Designing a minibinder against ribosomal protein bS6

The binder covers a sheet of strands and the neighbouring loops on small ribosomal subunit protein bS6 from Buchnera aphidicola subsp. Baizongia pistaciae. This surface mixes hydrophobic side chains with charged groups and exposed backbone.

Target sequence: MRHYEIILLIHPDCSEKLPIMIEKFKKLVIGYKGRIHRLEDWGRRQLAYSINKLHKAHYFLMNIEVPSNCIQDLSNTFRYDDLVIRNIIMHVKKSVTEISPMLKSKEDKLDKKDRVVVS

Starting binder, 94 residues: SEELEKKFEKFLEKELDRYEFESEEIKELLFETHKEIFKELKKFKEKNPSEEEFFKYEHKVFKKKEKEKKLGKKGEWFGTIFLAPLIRVFLKNN

Computed backbone of the complex, before any changes:
């Protein structure tokens, strides 16, 4: 069992398919008796460079604790999913459950839909 | 200012320390490269560029520095995919 952090870049026009994709990835992790410590939807963001002629991608973050054979299966799943344009899988030293700098600093300050308006 | 650069330096060091890189050499290379990128982007942002102007400059700086430092493909992906959005958020909030 090791801790991993995964960033997925998903085709920006396929937001409606994202819940199904994420459930597929979660099922794979749970099937290996792994744990999911953090999931963050960073939304559609402009890329610093184009990838496959796309200038935006839907960013998704996962922090998981799984055996190495689970990571091999996840990597293959990402590679063969046409909607995953890139992935990065990194080893991290320990579990991460805290909200990332991406969500804490930007979405909390700028996105009014997270606030309840009582009239 | 130089204070903001030092604040970013501490932020970047903390982020990179979370990962187990293949070598300390790779970690140090990413650290030095992105410190330099931050300096370039901060300096350009002080000129109040449009969003489109900033994006174009960011691309040039990343491409230039990744070549200069010879990061390799995996290092370039980590930089442009993971660190670029973090640098943008840091600049907006500081």
């Amino acid at each position: 069992m090791r801790h991993y952090e995964i960033i997925l870049l998903i085709h920006p026009d396929c937001s409606e398919k994202l819940p199904i994709m994420i459930e597929k990835f979660k099922k794979l992790v749970i099937g290996y008796k792994g744990r999911i410590h953090r999931l963050e939807d960073w939304g559609r963001r402009q890329l610093a460079y184009s990838i496959n002629k796309l200038h935006k991608a839907h960013y998704f973050l996962m922090n998981i604790e799984v055996p190495s054979n689970c990571i091999q299966d996840l990597s293959n799943t990402f590679r063969y999913d046409d909607l995953v344009i890139r992935n990065i899988i990194m080893h991290v030293k320990k579990s991460v459950t805290e909200i990332s700098p991406m969500l804490k600093s930007k979405e909390d300050k700028l996105d009014k839909k997270d606030r309840v308006v009582v009239s | 200012s130089e204070e903001l650069e030092k604040k970013f330096e501490k932020f970047l060091e903390k982020e990179l320390d979370r990962y187990e890189f293949e070598s300390e050499e790779i970690k140090e290379l990413l650290f030095e490269t992105h410190k330099e990128i931050f300096k370039e982007l901060k300096k350009f942002k002080e000129k109040n560029p449009s969003e489109e102007e900033f994006f174009k400059y960011e691309h040039k700086v990343f491409k230039k520095k990744e070549k200069e430092k010879k990061l390799g493909k995996k290092g370039e992906w980590f930089g442009t995919i993971f660190l670029a959005p973090l640098i943008r958020v840091f600049l907006k909030n500081n």

All structures and binding effects described here, however plausible, are computed predictions and have not been measured. Each variant is compared with the parent sequence, the best design so far, and mutations always refer to the binder.

1. What does R88I do in helix 4, where the arginine hydrogen-bonds to the backbone of target Q46? Result: The variant ranks lower and is dropped. Isoleucine finds no lasting contact, and binder I81 loses its backbone hydrogen bond to target Y59. A long polar side chain may suit this site better than a branched hydrophobic one.

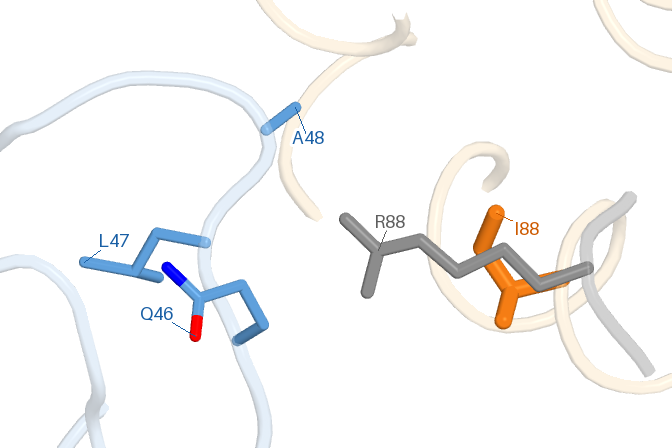
R88I is shown near target Q46, L47 and A48, with the old side chain gray, the new one orange and target residues blue. The close-ups each come from a single predicted structure, whose polar contacts are dashed; the text follows the consensus of the predictions, so the two can differ.

2. How does E15Q/F55D fare, given that the old residues only graze target P101 and Q46, respectively? Result: Predicted binding is about the same, and the parent sequence stays. The aspartate settles against target Q46 while the glutamine remains peripheral. Contacts gained and lost elsewhere may cancel out.

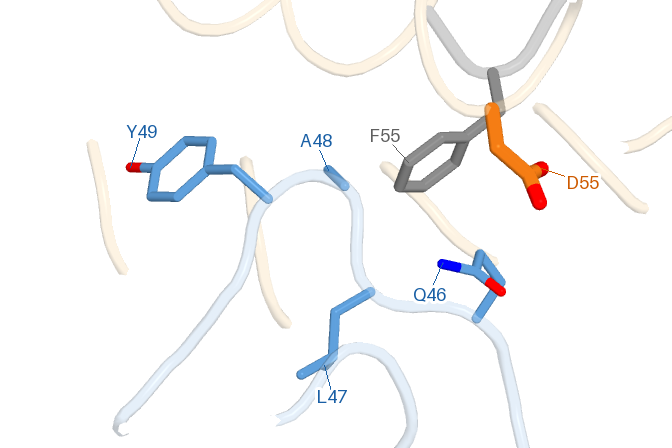
F55D is shown with target Q46, L47, A48 and Y49.

3. What follows from H59E in helix 3, where the histidine rests against target Y49? Result: It ranks slightly higher and becomes the parent sequence. Glutamate leans on the same tyrosine and adds no new bond, so the contacts do not explain the small gain.

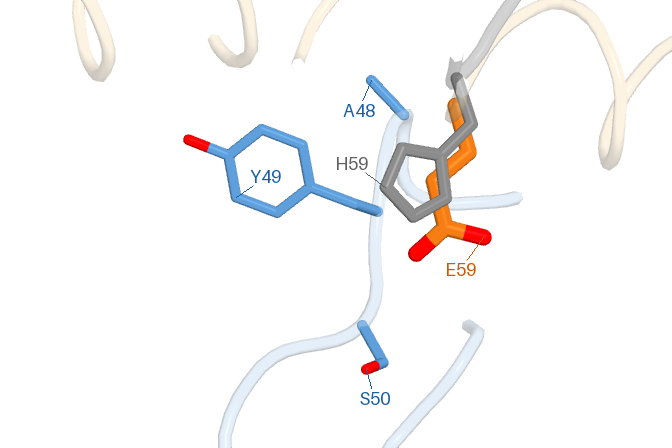
H59E is shown beside target A48, Y49 and S50.

4. Binder E15 brushes target P101, binder E59 meets target Y49, and binder F82 covers target E5, I7, I88 and M90. What does E15M/E59M/F82L do? Result: This is a far poorer predicted binder and is discarded. Binder M15 has no stable partner, and M59 adds target A48. The leucine keeps target I7 and reaches W42 but leaves the rest of its patch. Altered packing on the sheet may contribute, though no mutation is tested alone.

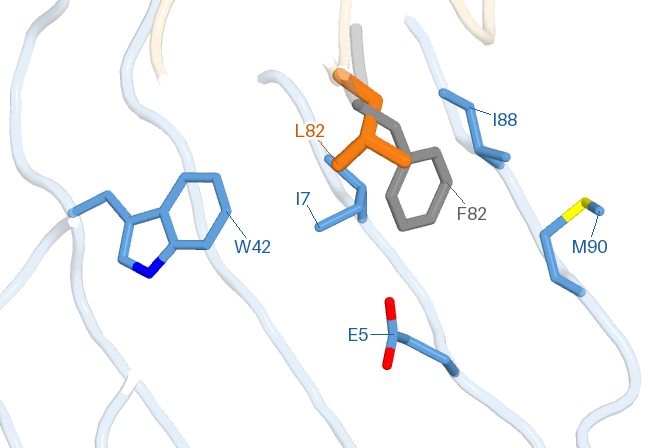
F82L is shown with target E5, I7, W42, I88 and M90.

5. Binder E20 forms a salt bridge with target R2 and lies along H91 and K93. Binder F78 covers target I88 and M90, and binder T80 meets target A48 and Y49. How does E20T/F78L/T80V compare? Result: It ranks lower and is not kept. Threonine hydrogen-bonds to target H91 but cannot form the salt bridge, leucine scarcely reaches target I88, and valine stays on target Y49. The lost charge pair and thinner hydrophobic cover are both plausible causes.

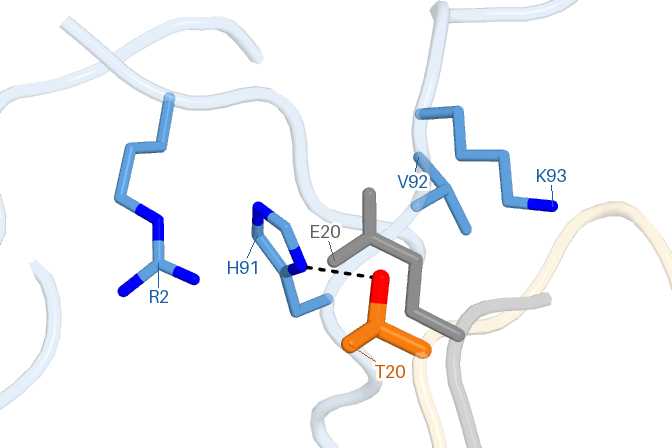
E20T is shown with target R2, H91, V92 and K93.

6. What about R18K/T80I, where the arginine pairs with target E5 near R38, and the threonine touches target A48 and Y49? Result: The pair is predicted to diminish binding and is set aside. Lysine retains the backbone hydrogen bond to target K93 and stays near the positive R38, but loses the salt bridge. Isoleucine keeps target Y49 and leaves A48. An uncompensated positive charge may be the cost, although either mutation could contribute.

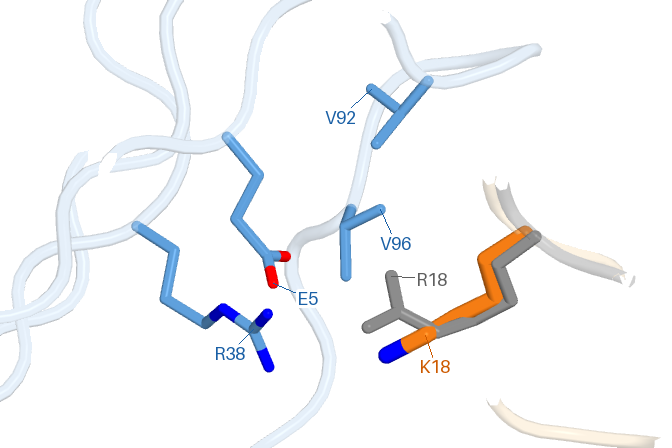
R18K is shown with target E5, R38, V92 and V96.

7. Does W77F matter, given that the tryptophan lies against target R86? Result: The ranking hardly moves, and the parent sequence stands. Phenylalanine touches the same arginine, suggesting that the larger ring system is dispensable.

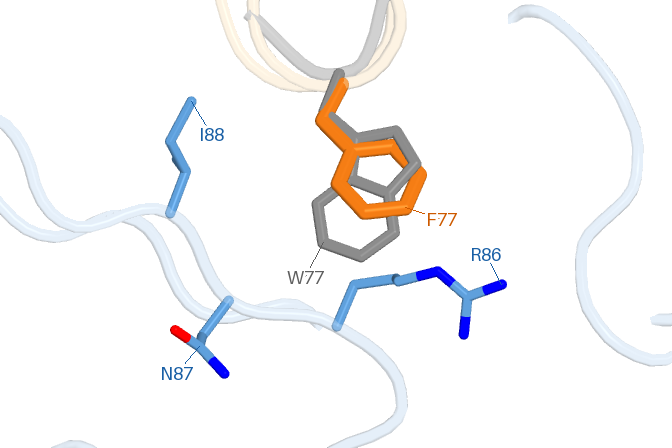
W77F is shown beside target R86, N87 and I88.

8. Binder D17 and R18 both hydrogen-bond through backbone to target K93, and the arginine also pairs with target E5. What does D17W/R18E bring? Result: The variant ranks far lower and is dropped. The backbone bonds survive and tryptophan rests on target K93, but the salt bridges to target E5 and R2 disappear. Placing a glutamate near the acidic target E5 may be unfavorable, though the tryptophan's share is unknown.

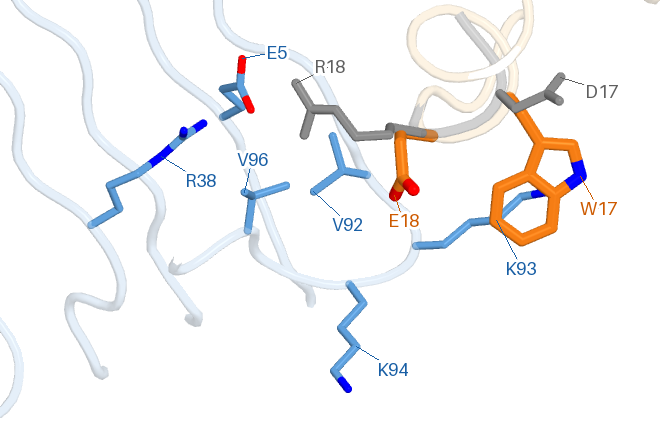
D17W/R18E is shown with target E5, R38, V92, K93, K94 and V96.

9. What happens with F55K/T80I, where the phenylalanine contacts target Q46 and the threonine contacts target A48 and Y49? Result: Predicted binding is essentially unchanged, so neither is adopted. Lysine hydrogen-bonds to target Q46 and isoleucine extends to target I51, but losses at target H91 and P101 may offset these additions.

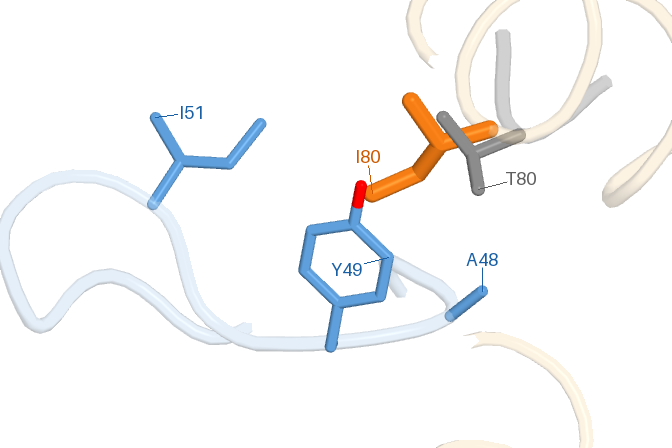
T80I is shown with target A48, Y49 and I51.

10. Binder T80 sits against target A48 and Y49, and binder V89 against target M102. How does T80S/V89N fare? Result: It is a better predicted binder and becomes the parent sequence. Serine hydrogen-bonds to target Y49. Asparagine keeps target M102 while bonding to S105 and the backbone of P101. Small polar side chains probably suit these loops by satisfying exposed polar groups, but the credit cannot be divided.

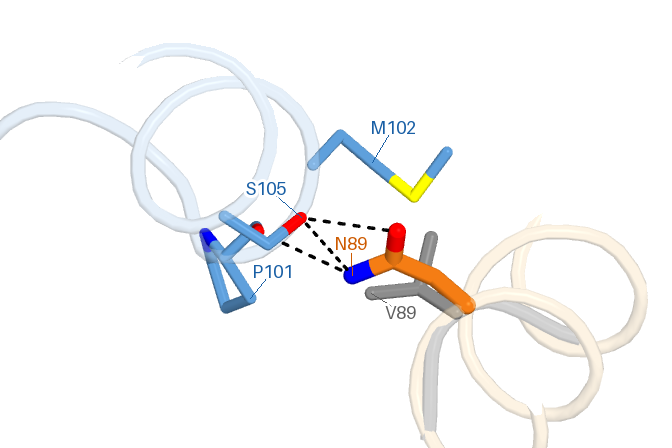
V89N is shown with target P101, M102 and S105.

11. What is the effect of F55Y on a ring that lies against target Q46? Result: The variant ranks about level and is not kept. Tyrosine makes the same contact, and its hydroxyl apparently finds no target partner.

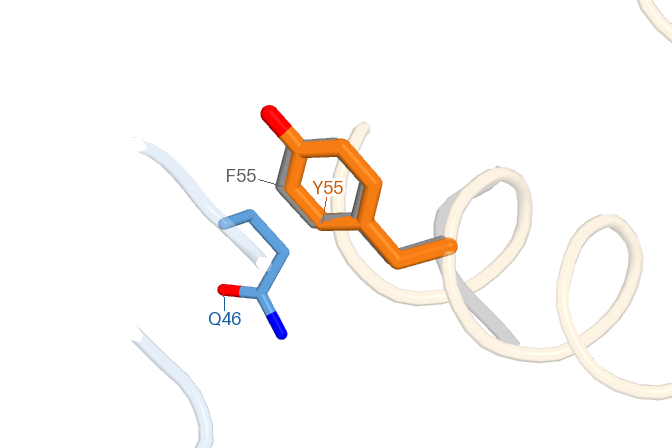
F55Y is shown beside target Q46.

12. Binder F55 touches target Q46, binder E58 skims target A48, and binder W77 covers target R86 and I88. What does F55D/E58Q/W77E do? Result: It is predicted to boost binding slightly, and all three mutations carry forward. Aspartate holds target Q46, glutamine closes on target A48, and glutamate only grazes target I88. A closer fit at the loop may outweigh the lost aromatic contact.

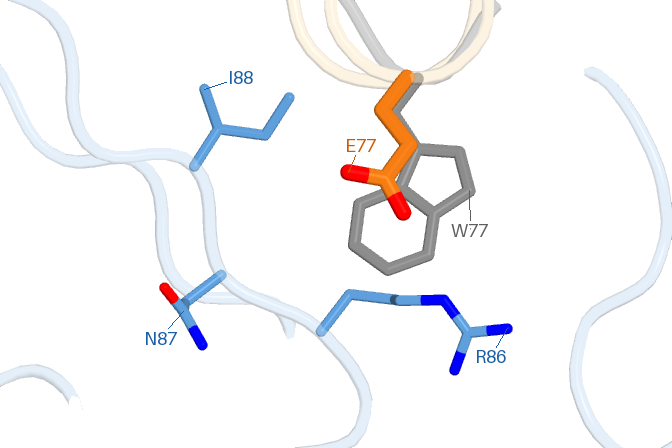
W77E is shown with target R86, N87 and I88.

13. How does E13K/G75Q/E76K compare, when the first two positions have no lasting target contact and the third just brushes target Y49? Result: It ranks about the same, leaving the parent sequence in place. The new side chains stay equally peripheral. A salt bridge appears between binder E77 and target R86, with no evident net benefit.

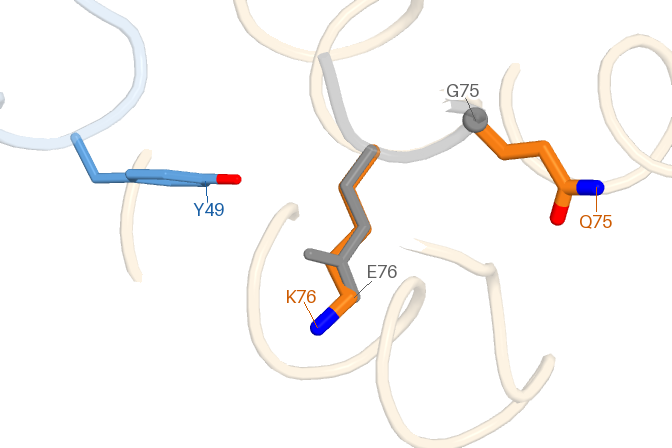
G75Q/E76K is shown near target Y49.

14. What does E76K do alone, reversing a charge at the fringe of target Y49? Result: Predicted binding holds steady, and the mutation is left out. Lysine also makes only glancing contact, so charge here seems to matter little.

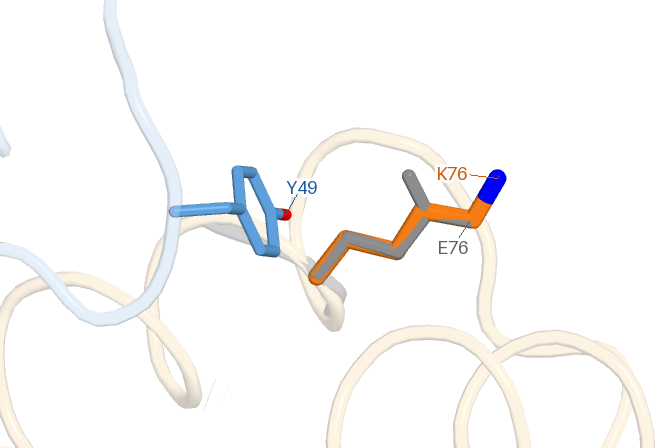
E76K is shown near target Y49.

15. Binder R18 pairs with target E5 close to R38, while binder K27 has no steady partner. What comes of R18L/K27F? Result: The variant is a comparable predicted binder and is not adopted. Leucine preserves the backbone bond to target K93, and phenylalanine makes no lasting contact. Relief from repulsion by target R38 may balance the lost salt bridge, as may a new one between binder D17 and target K93.

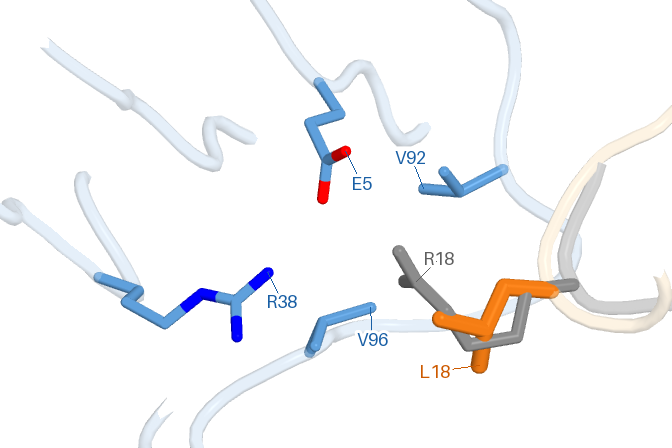
R18L is shown with target E5, R38, V92 and V96.

16. Binder Y19 hydrogen-bonds to target E5 and nestles against M90 and V92, while binder E15 and E77 skim target P101 and I88. What does E15L/Y19T/E77G do? Result: It ranks lower and is discarded. Threonine loses the hydrogen bond and most of the packing, while leucine and glycine offer little contact. Removing the tyrosine is the likeliest cause, though glycine could also weaken helix 4.

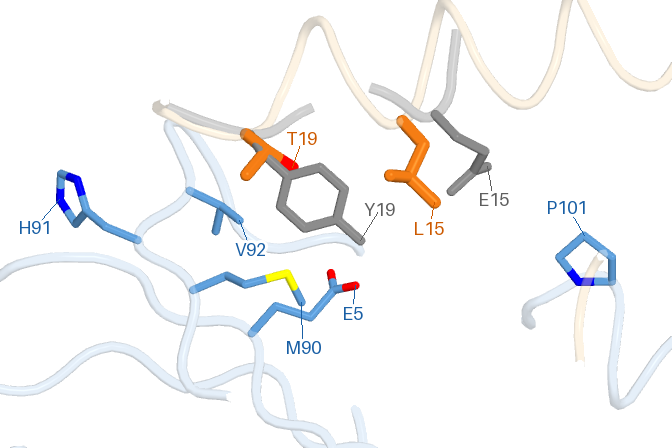
E15L/Y19T is shown with target E5, M90, H91, V92 and P101.

17. What about R18L/F82V, where the arginine bridges to target E5 near R38, and the phenylalanine rests on target I7 and M90? Result: The variant ranks higher and becomes the parent sequence. Leucine keeps the backbone bond to target K93. Valine contacts target I7 and I88, and binder F78 also gains target I88. Since R18L made little difference alongside K27F, a better fit around valine is plausible, but the two mutations may act together.

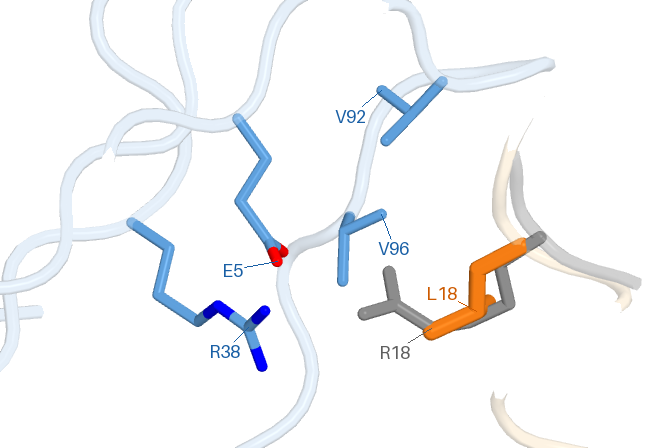
R18L is shown beside target E5, R38, V92 and V96.

18. Binder Q58 hydrogen-bonds to the backbone of target L47, and binder S80 touches target Y49. How does Q58K/S80I fare? Result: It is a slightly poorer predicted binder and is not kept. Lysine preserves the bond and isoleucine adds target A48, but binder F62 and E66 lose their hold on target Y49. The added bulk may disturb these neighbours.

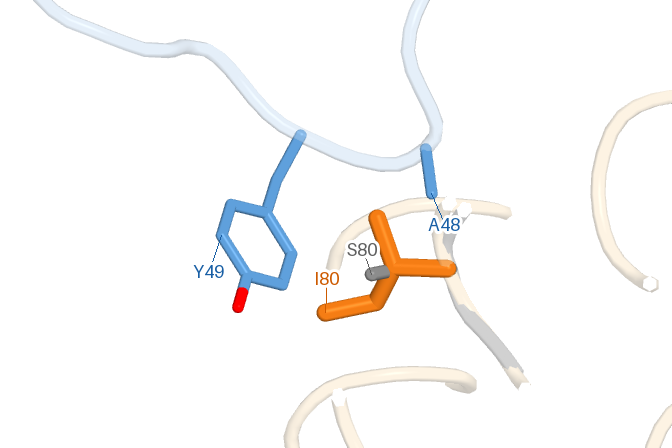
S80I is shown with target A48 and Y49.

19. Binder N89 bonds to the backbone of target P101 and touches M102, while binder K92 has no stable contact. What does N89F/K92N do? Result: It is predicted to diminish binding, so the parent sequence stays. Phenylalanine lies on target P101 and M102 without the hydrogen bond, binder N92 stays unengaged, and binder L86 leaves target P101. This loop probably prefers a hydrogen-bond donor to a large ring.

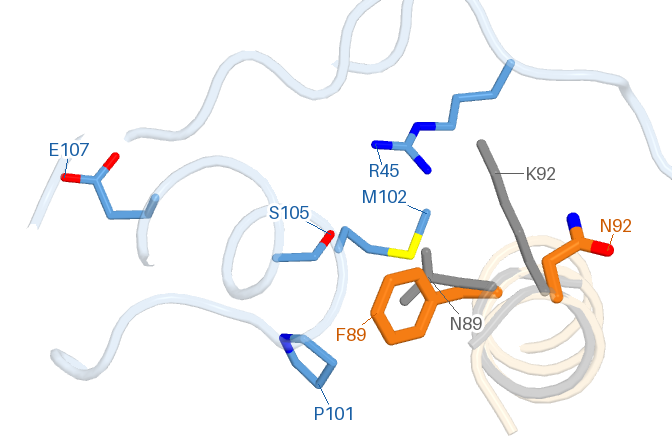
N89F/K92N is shown with target R45, P101, M102, S105 and E107.

The best design overall is variant 17, which carries R18L/F55D/E58Q/H59E/W77E/T80S/F82V/V89N. It ranks far higher than the start, and its interface is predicted with confidence.

Final sequence: SEELEKKFEKFLEKELDLYEFESEEIKELLFETHKEIFKELKKFKEKNPSEEEFDKYQEKVFKKKEKEKKLGKKGEEFGSIVLAPLIRNFLKNN

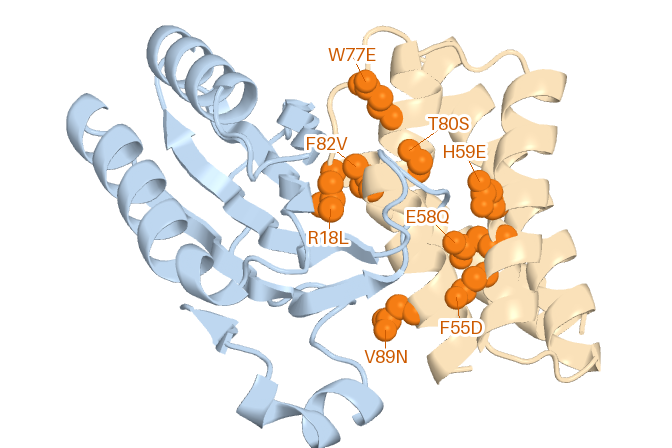
The final complex is shown with the target pale blue, the binder pale orange and side chains that differ from the start as orange spheres.

What does this target want from a binder? The predictions favor a hydrophobic face on helix 4, with binder F78, I81 and V82 covering target I7, L9, I88 and M90, and binder P85 and L86 meeting target M102. Fit seems to matter more than size at binder position 82, where valine appears in a gain and leucine in a large loss, each with other mutations. Along the target's H91 to K93 stretch, they favor backbone hydrogen bonds from binder positions 18 and 20, with a tyrosine at 19 reaching target E5 and an acid at 20 facing target R2.

At the target's loops, the predictions favor polar side chains: binder N89 for the backbone of target P101, binder R88 near target Q46, and binder E59 and a small S80 around target Y49, which binder F62, K63 and E66 also contact. Binder positions 55, 76 and 77 appear tolerant, and position 18 accepts leucine. The changes to avoid, mostly judged from combined mutations, are lysine or glutamate at binder position 18, shortening binder Y19, E20 or F78, isoleucine at binder position 88 and a large ring at 89.